Q: What surface of the target, the curli assembly protein CsgE, does this antibody Fv cover?

A: Mainly one face of a helix, along with a neighbouring helix end and the C-terminal tail. The structures, and every gain, loss or tie described here, are computational estimates, not measurements.

Q: The target sequence is: MLKKLILLVLLFTPVSQADEIELGGMVLDRTISRFGKDFFFYYTSYWRDIPSTNGITVVIHEQVYPQAGTYLWVEMEQTKIFQTYFGRRQNDVKKMAEKAILISINEVARVKADSVFDTPQDNNF

The starting design is: VH: QVQLVESGGGSVQPGRSLRLSCEASGFEFRFAIMHWVRQPPGKGLEWVSSILPLSLSTAYADSVKGRFTISRDNARNSLYLQMNSLRLEDTAFYYCAKFAYFRDSGTFVIKYWGQGTLVTVSS VL: QSVLTQPPSASGTPGQRVTISCSGSSSNIGGNNVYWYQQLPGTAPKLLIYRTNKRPSGVPDRFSGSRSGTSASLAISGLRSEDEADYYCAATDIDDDYIYVFGTGTKVTVL

Backbone model:
Amino acid sequence: MLKKLILLVLLFTPVSQADEIELGGMVLDRTISRFGKDFFFYYTSYWRDIPSTNGITVVIHEQVYPQAGTYLWVEMEQTKIFQTYFGRRQNDVKKMAEKAILISINEVARVKADSVFDTPQDNNF
Amino acid sequence: QVQLVESGGGSVQPGRSLRLSCEASGFEFRFAIMHWVRQPPGKGLEWVSSILPLSLSTAYADSVKGRFTISRDNARNSLYLQMNSLRLEDTAFYYCAKFAYFRDSGTFVIKYWGQGTLVTVSS
Amino acid sequence: QSVLTQPPSASGTPGQRVTISCSGSSSNIGGNNVYWYQQLPGTAPKLLIYRTNKRPSGVPDRFSGSRSGTSASLAISGLRSEDEADYYCAATDIDDDYIYVFGTGTKVTVL
């Protein structure tokens, strides 16, 4: 891990490595199963297109129940914004990641706007 | 405030094509979930098609699959419906519509509508 | 393929309560994914109820929604002349929130 960071700095340019890490929001992988890893893969591929995510942390959690399936939830800034339960037979992990990212787009807007939302309320996304 | 303005309606013969446009303003169009909903004169509402942002999925009613194509141009804040192989039963007012997000329930729902544009298919 | 079925008409006098039923299936109405729209003559639909029983801001509390099994209901209490309109239920697919089905519509007449 440290060697990869050093190698990246050596290969491209030296100067702005620390600032590069602070660009955009973070998505942390706490998934366990193949379904969780696939969800994380799709989610992060979409996350990069959301603007103004710097300073926002997302955590993707999973609780696996070996005989029943998995419970997966997405936490943004310590708030659960999306949850789903995958049975032993999964339909479409990509569709679930799409739903989570649509919710994430709206929640990023709310977090940046800092509590302007009323309930019930919509936003301009 | 959200505004949606449809255009491109008209009269055409069966088998021909027509393209509808919807000009959007008052929101970040590129992240919006957009829809076409139609209503034959004097009849009920029928969902036609939806398009998700970020080059995500599109969806179509069975009655229009293979004939209609929904698309968007985020630079122009425009939604489109390309209608090919038009049939008599496609005669309707066509509404451009937008989802709203309600945080209290994590719900997306069609809330914003244009005024509609009339498509008439007749011989 | 599913169609949400509504009575074609309903009526009441001012001040009365009118209810409108909406029948569907487990693939659409089986959850809290039911919506109601009001369409005044010559206008676009207006959202009255989302997620079975919730009202957006600006909708009076005399409009209420409920669900039981695969059927939903809109109630209009304290009926007023401005409530004369067409009313549509709608539902999303249980897995895909952007796939819609609308009800057949109910014309409410205020006598």

With each chain numbered sequentially, where do the loops sit?

A: Heavy CDR-H1 and CDR-H2 lie over target Pro51, Leu102 and Ile105. CDR-H3 reaches target Glu107 and the tail, while light CDR-L3 faces target Lys95 and Lys99. Each variant is compared with the template, meaning the best design so far.

Q: How do heavy p.Phe99Val and p.Gly106Gln, both in CDR-H3, change binding?

A: They boost predicted binding, and this variant becomes the template. Heavy Gly106 has no steady contact, whereas glutamine is long and polar enough to hydrogen-bond to the target Ile81 backbone while resting on Ile103. Heavy position 99 only grazes target Phe125 either way, and heavy Phe108 leaves target Asn106. The new bond plausibly helps, but the swaps arrive together.

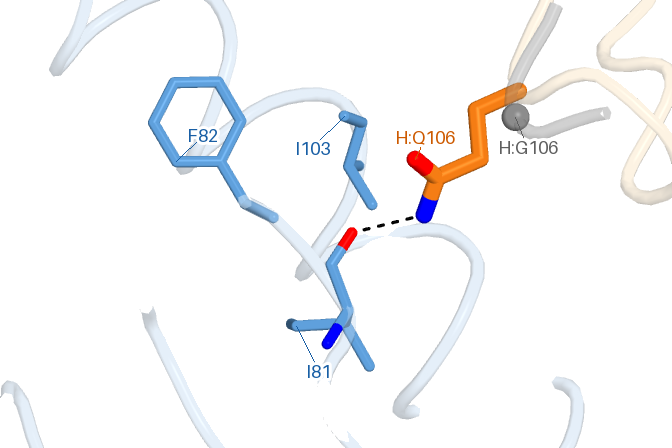
Heavy p.Gly106Gln near target Ile81, Phe82 and Ile103, with the old side chain gray, the new one orange and the target blue. Throughout, dashed lines are the polar contacts of just the one model drawn; the description keeps to bonds found in a majority of the models.

Q: Does the variant with heavy p.Thr58Ile and p.Ala100Gln bind more tightly than the template?

A: Yes, more tightly in the model, so both swaps carry forward. Heavy position 58, in CDR-H2, makes no steady contact before or after, and position 100 merely brushes the target's tail. Heavy Tyr101, Phe102 and Lys111 actually lose tail contacts, including a salt bridge to target Asp122. The contacts do not explain this gain.

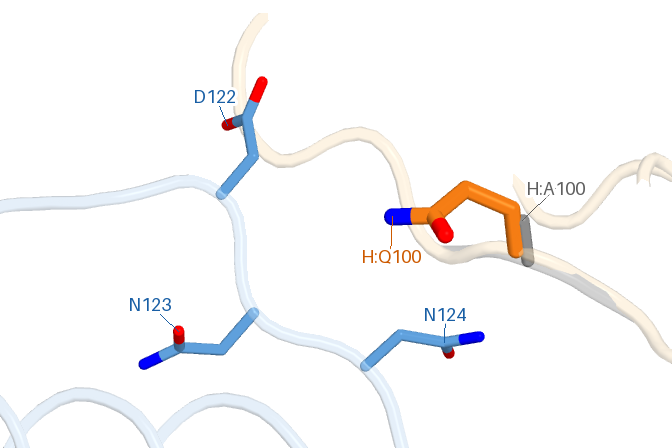
Heavy p.Ala100Gln beside target Asp122, Asn123 and Asn124.

Q: Does light p.Ile94Ala make the binder less effective?

A: No, it is predicted to be about equally effective, and the template stays. Neither side chain at this CDR-L3 position has a lasting contact with the target, so trimming it probably costs little.

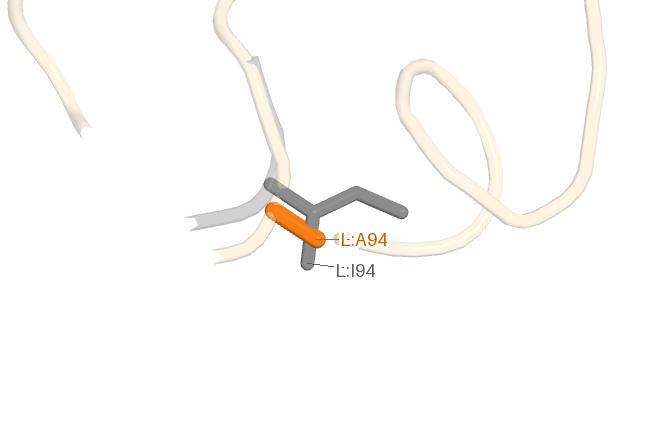
Light p.Ile94Ala, with no target residue close enough to draw.

Q: Do heavy p.Ser57Asn and p.Tyr101Asn weaken or strengthen binding?

A: They greatly weaken computed binding and are dropped. Heavy Ser57 hydrogen-bonds to target Glu98, which asparagine hardly reaches. Heavy Tyr101 lies against target Asn106 and bonds to Glu107 and Asn124, but the shorter Asn101 keeps only the Asn106 contact. Heavy Gln106 also loses its bond to target Ile81. Either swap could be responsible.

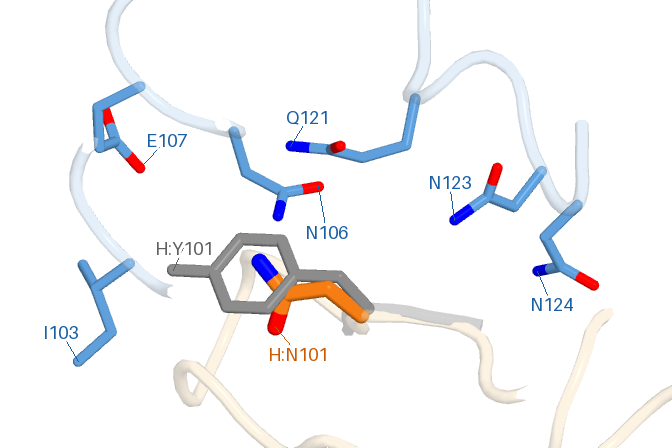
Heavy p.Tyr101Asn among target Ile103, Asn106, Glu107 and nearby tail residues.

Q: Would pairing heavy p.Tyr101Asn with heavy p.Asp104Asn improve on the template?

A: No, the prediction is a major setback. Heavy Asn101 hydrogen-bonds to target Asn106 but gives up Glu107 and Asn124. Heavy Asn104 skims target Lys80, Ile81 and Glu107, where aspartate makes no steady contact. The binder shifts, adding contacts with target Phe125 and Lys99 but again losing the bond to Ile81. The new contacts apparently fail to compensate.

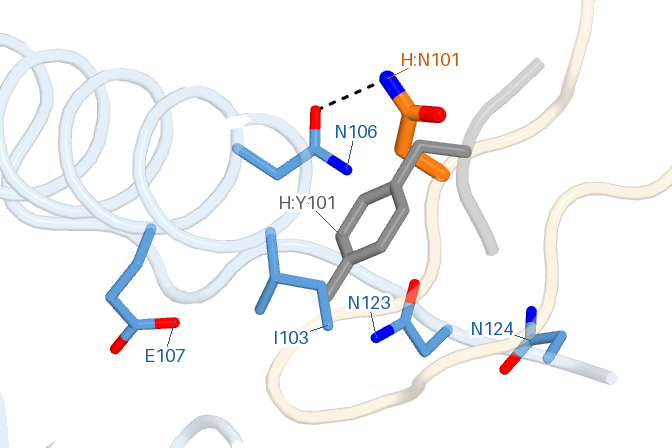
Heavy p.Tyr101Asn with target Ile103, Asn106, Glu107, Asn123 and Asn124.

Q: What do heavy p.Arg30Ile and p.Leu54Trp do to binding?

A: They sharply erode modelled binding, so the template stands. In CDR-H1, heavy position 30 loses a faint touch on target Pro51. In CDR-H2, Trp54 meets target Asp49 and Ile105 just as leucine does. The bulky ring may fit poorly, or the lost charge may matter, but the contacts leave so large a drop unexplained.

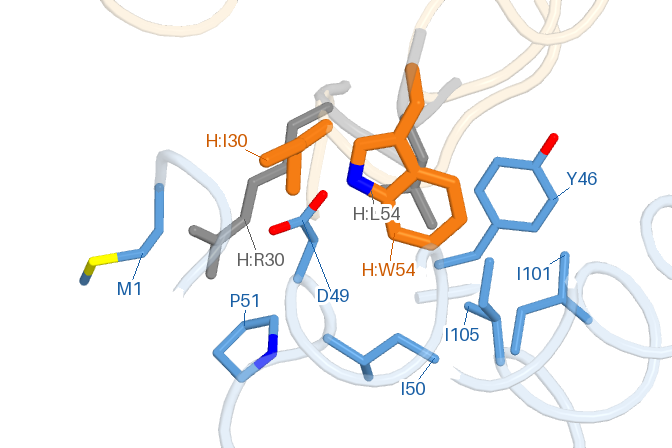
Heavy p.Leu54Trp and p.Arg30Ile near target Asp49, Pro51 and Ile105.

Q: Does heavy p.Tyr101Asn with light p.Asp96Trp give a tighter binder?

A: No, a far looser one is expected, and it is set aside. Light Asp96 forms a salt bridge with target Lys95, while uncharged tryptophan lies against Lys99 and Leu102 instead. Heavy Asn101 makes only glancing contacts, the binder moves, and the bond to target Ile81 disappears. All three Asn101 variants fare much worse, which implicates the loss of tyrosine, although that swap never appears alone.

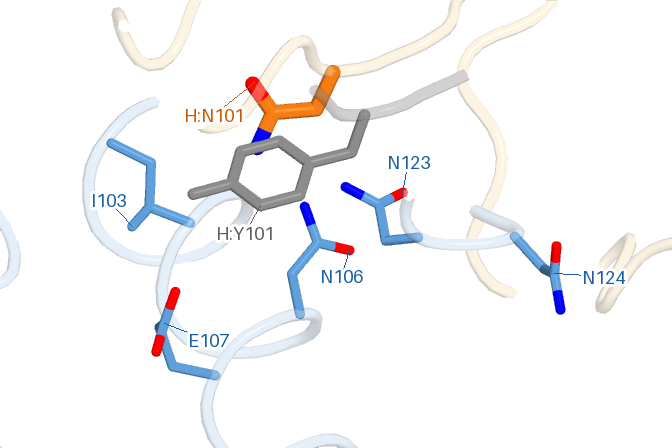
Heavy p.Tyr101Asn facing target Ile103, Asn106, Glu107, Asn123 and Asn124.

Q: Do heavy p.Arg103Asn and light p.Asp96Asn make the binder less effective?

A: Yes, less effective by prediction, and neither is kept. Heavy Arg103 pairs with target Glu107 despite sitting near the like charge of Arg110, while asparagine touches only Arg110. Light Asn96 holds target Lys95 by a hydrogen bond in place of a salt bridge. Losing both charge pairs seems to outweigh the relieved repulsion and a restored bridge from heavy Lys111 to target Asp122.

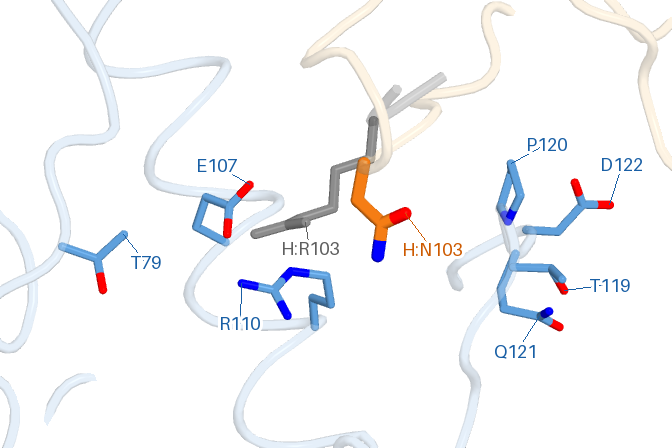
Heavy p.Arg103Asn near target Glu107, Arg110 and tail residues Thr119 to Asp122.

Q: Do heavy p.Leu56Trp and p.Gln106Phe strengthen or weaken binding?

A: They weaken predicted binding, leaving the template in place. Like leucine, heavy Trp56 touches target Tyr46 and Leu102, but it trades Glu98 for Ile101 and Ile105. Heavy Leu54 loses target Ile105, perhaps crowded out. Heavy Phe106 sits against target Ile81 and Ile103 but cannot make glutamine's hydrogen bond.

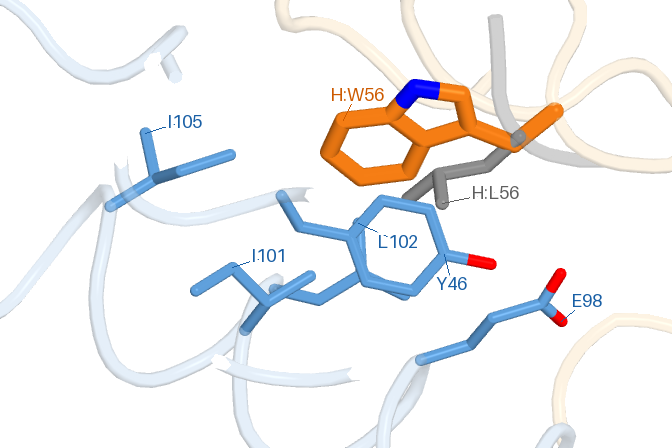
Heavy p.Leu56Trp among target Tyr46, Glu98, Ile101, Leu102 and Ile105.

Q: Would heavy p.Phe31Leu be an improvement?

A: Yes, a computed improvement, and it becomes the template. In CDR-H1, leucine keeps phenylalanine's contacts with target Pro51, Ile105 and Phe125, and neighbouring heavy Arg30 now settles against Pro51. A smaller, more flexible hydrophobic side chain may suit this nonpolar patch better.

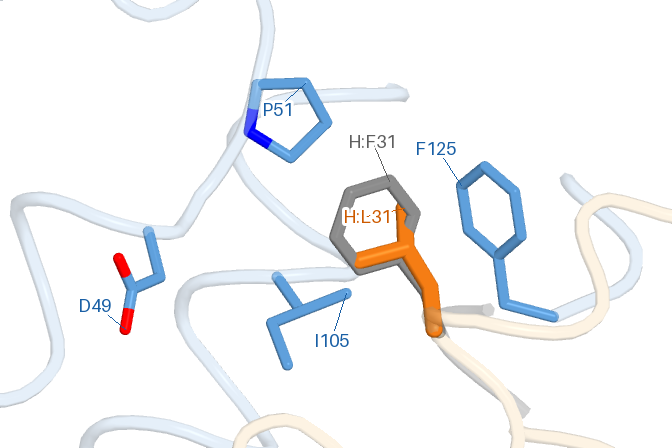
Heavy p.Phe31Leu beside target Asp49, Pro51, Ile105 and Phe125.

Q: How does heavy p.Val99Phe, restoring the original residue, change binding?

A: It erodes modelled binding, so valine stays. Both residues only graze target Phe125. Heavy Gln100 gains a bond to the target Asn124 backbone, but heavy Gln106 comes off target Ile103 and heavy Phe108 off Lys99. This single swap suggests that valine helps indirectly, perhaps by letting CDR-H3 seat properly.

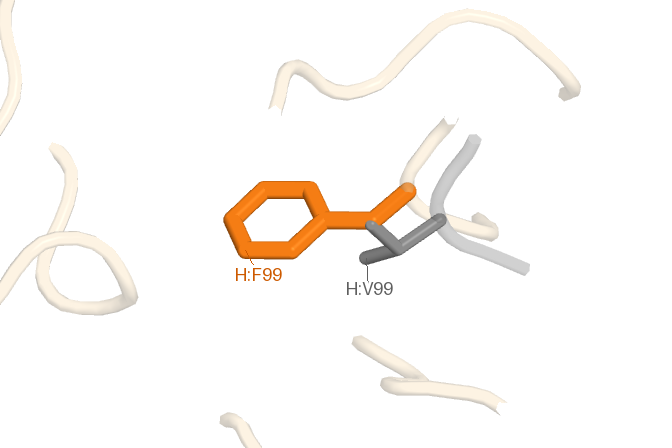
Heavy p.Val99Phe, with no target residue near enough to show.

Q: Does the variant with heavy p.Pro53Ile and p.Gln106Leu bind more tightly?

A: No, much less tightly in the model, and it is discarded. Heavy Ile53 keeps target Leu102 and adds Ile105, but removing proline may loosen CDR-H2. Heavy Leu106 touches target Ile81 without a hydrogen bond and loses Ile103. Heavy Arg30 and Phe108 also slip off target Pro51 and Lys99. The two swaps' effects cannot be separated.

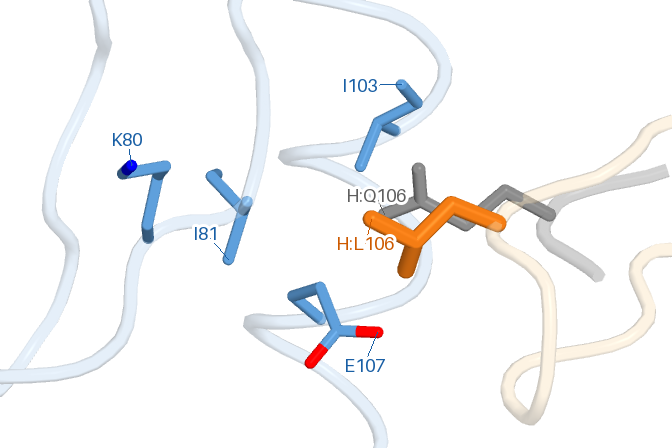
Heavy p.Gln106Leu near target Lys80, Ile81, Ile103 and Glu107.

Q: Do heavy p.Leu54Gly and light p.Tyr98Thr make the binder less effective?

A: Yes, it is expected to be less effective, and the template holds. With no side chain, heavy Gly54 abandons target Asp49 and Ile105. Light Thr98 loses tyrosine's slight touch on target Glu98, which heavy Leu52 picks up, and light Asp96 packs less against target Lys95. The missing leucine is a plausible cause, though it is not isolated.

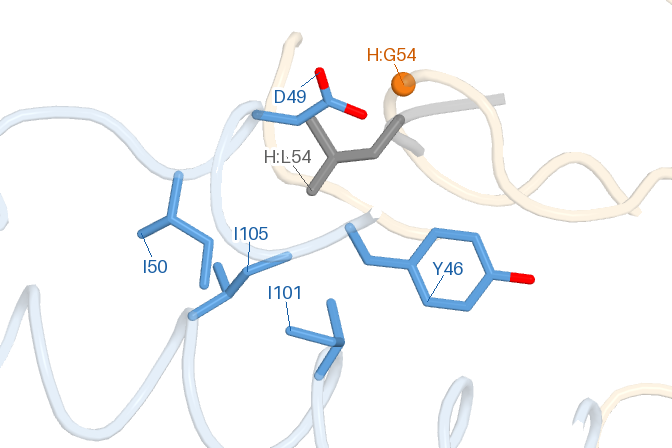
Heavy p.Leu54Gly with target Tyr46, Asp49, Ile50, Ile101 and Ile105.

Q: Does heavy p.Phe108Tyr weaken or strengthen binding?

A: It weakens computed binding and is not adopted. Heavy Phe108 nestles against target Lys99, Leu102 and Ile103. Tyrosine adds hydrogen bonds to target Asn106 and the Leu102 and Ile103 backbone, but keeps only the Leu102 packing. Light Asp97 loses its salt bridge to target Lys99, although light Asp95 gains a hydrogen bond there. The new bonds probably do not repay burying a hydroxyl and disturbing the fit.

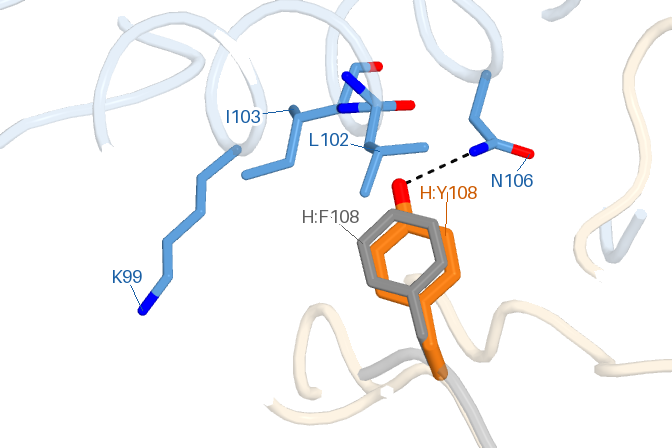
Heavy p.Phe108Tyr against target Lys99, Leu102, Ile103 and Asn106.

Q: Which design comes out best overall?

A: The one carrying heavy p.Phe31Leu, p.Thr58Ile, p.Phe99Val, p.Ala100Gln and p.Gly106Gln, with the light chain unchanged. It is predicted to bind far better than the start, and its modelled interface is confident.

Its sequence is: VH: QVQLVESGGGSVQPGRSLRLSCEASGFEFRLAIMHWVRQPPGKGLEWVSSILPLSLSIAYADSVKGRFTISRDNARNSLYLQMNSLRLEDTAFYYCAKVQYFRDSQTFVIKYWGQGTLVTVSS VL: QSVLTQPPSASGTPGQRVTISCSGSSSNIGGNNVYWYQQLPGTAPKLLIYRTNKRPSGVPDRFSGSRSGTSASLAISGLRSEDEADYYCAATDIDDDYIYVFGTGTKVTVL

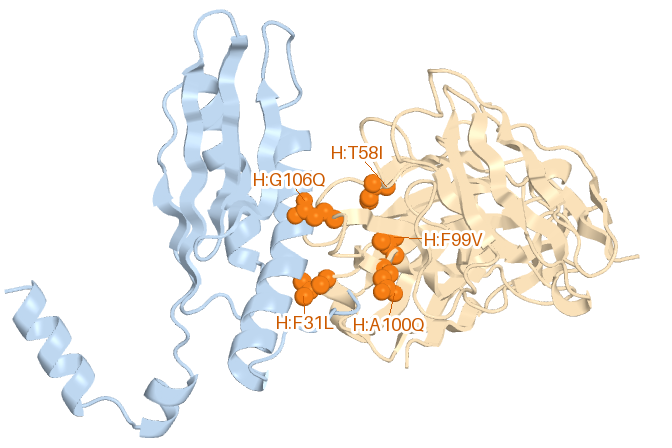
The whole final complex, with the target pale blue, the binder pale orange and side chains that differ from the start as orange spheres.

Q: What does this target want from a binder?

A: The predictions favor moderately sized hydrophobic side chains around target Pro51, Leu102 and Ile105: heavy Leu31, Ile33, Leu52, Pro53, Leu54 and Leu56. They also favor phenylalanine at heavy 108 and a compact valine at heavy 99.

Around that core, they favor polar partners with the right reach: heavy Ser57 for target Glu98, heavy Tyr101 for Asn106 and Glu107, and heavy Gln106 for the Ile81 backbone. Charges should complement the helix, with heavy Arg103 at target Glu107 and light Asp96 and Asp97 at target Lys95 and Lys99.

They argue against phenylalanine at heavy 99 and tyrosine at heavy 108. Less certainly, because these swaps come in pairs, they discourage tryptophan in CDR-H2, losing heavy Pro53 or Leu54, shortening heavy Tyr101, making heavy 106 nonpolar and neutralizing the salt bridges to the helix.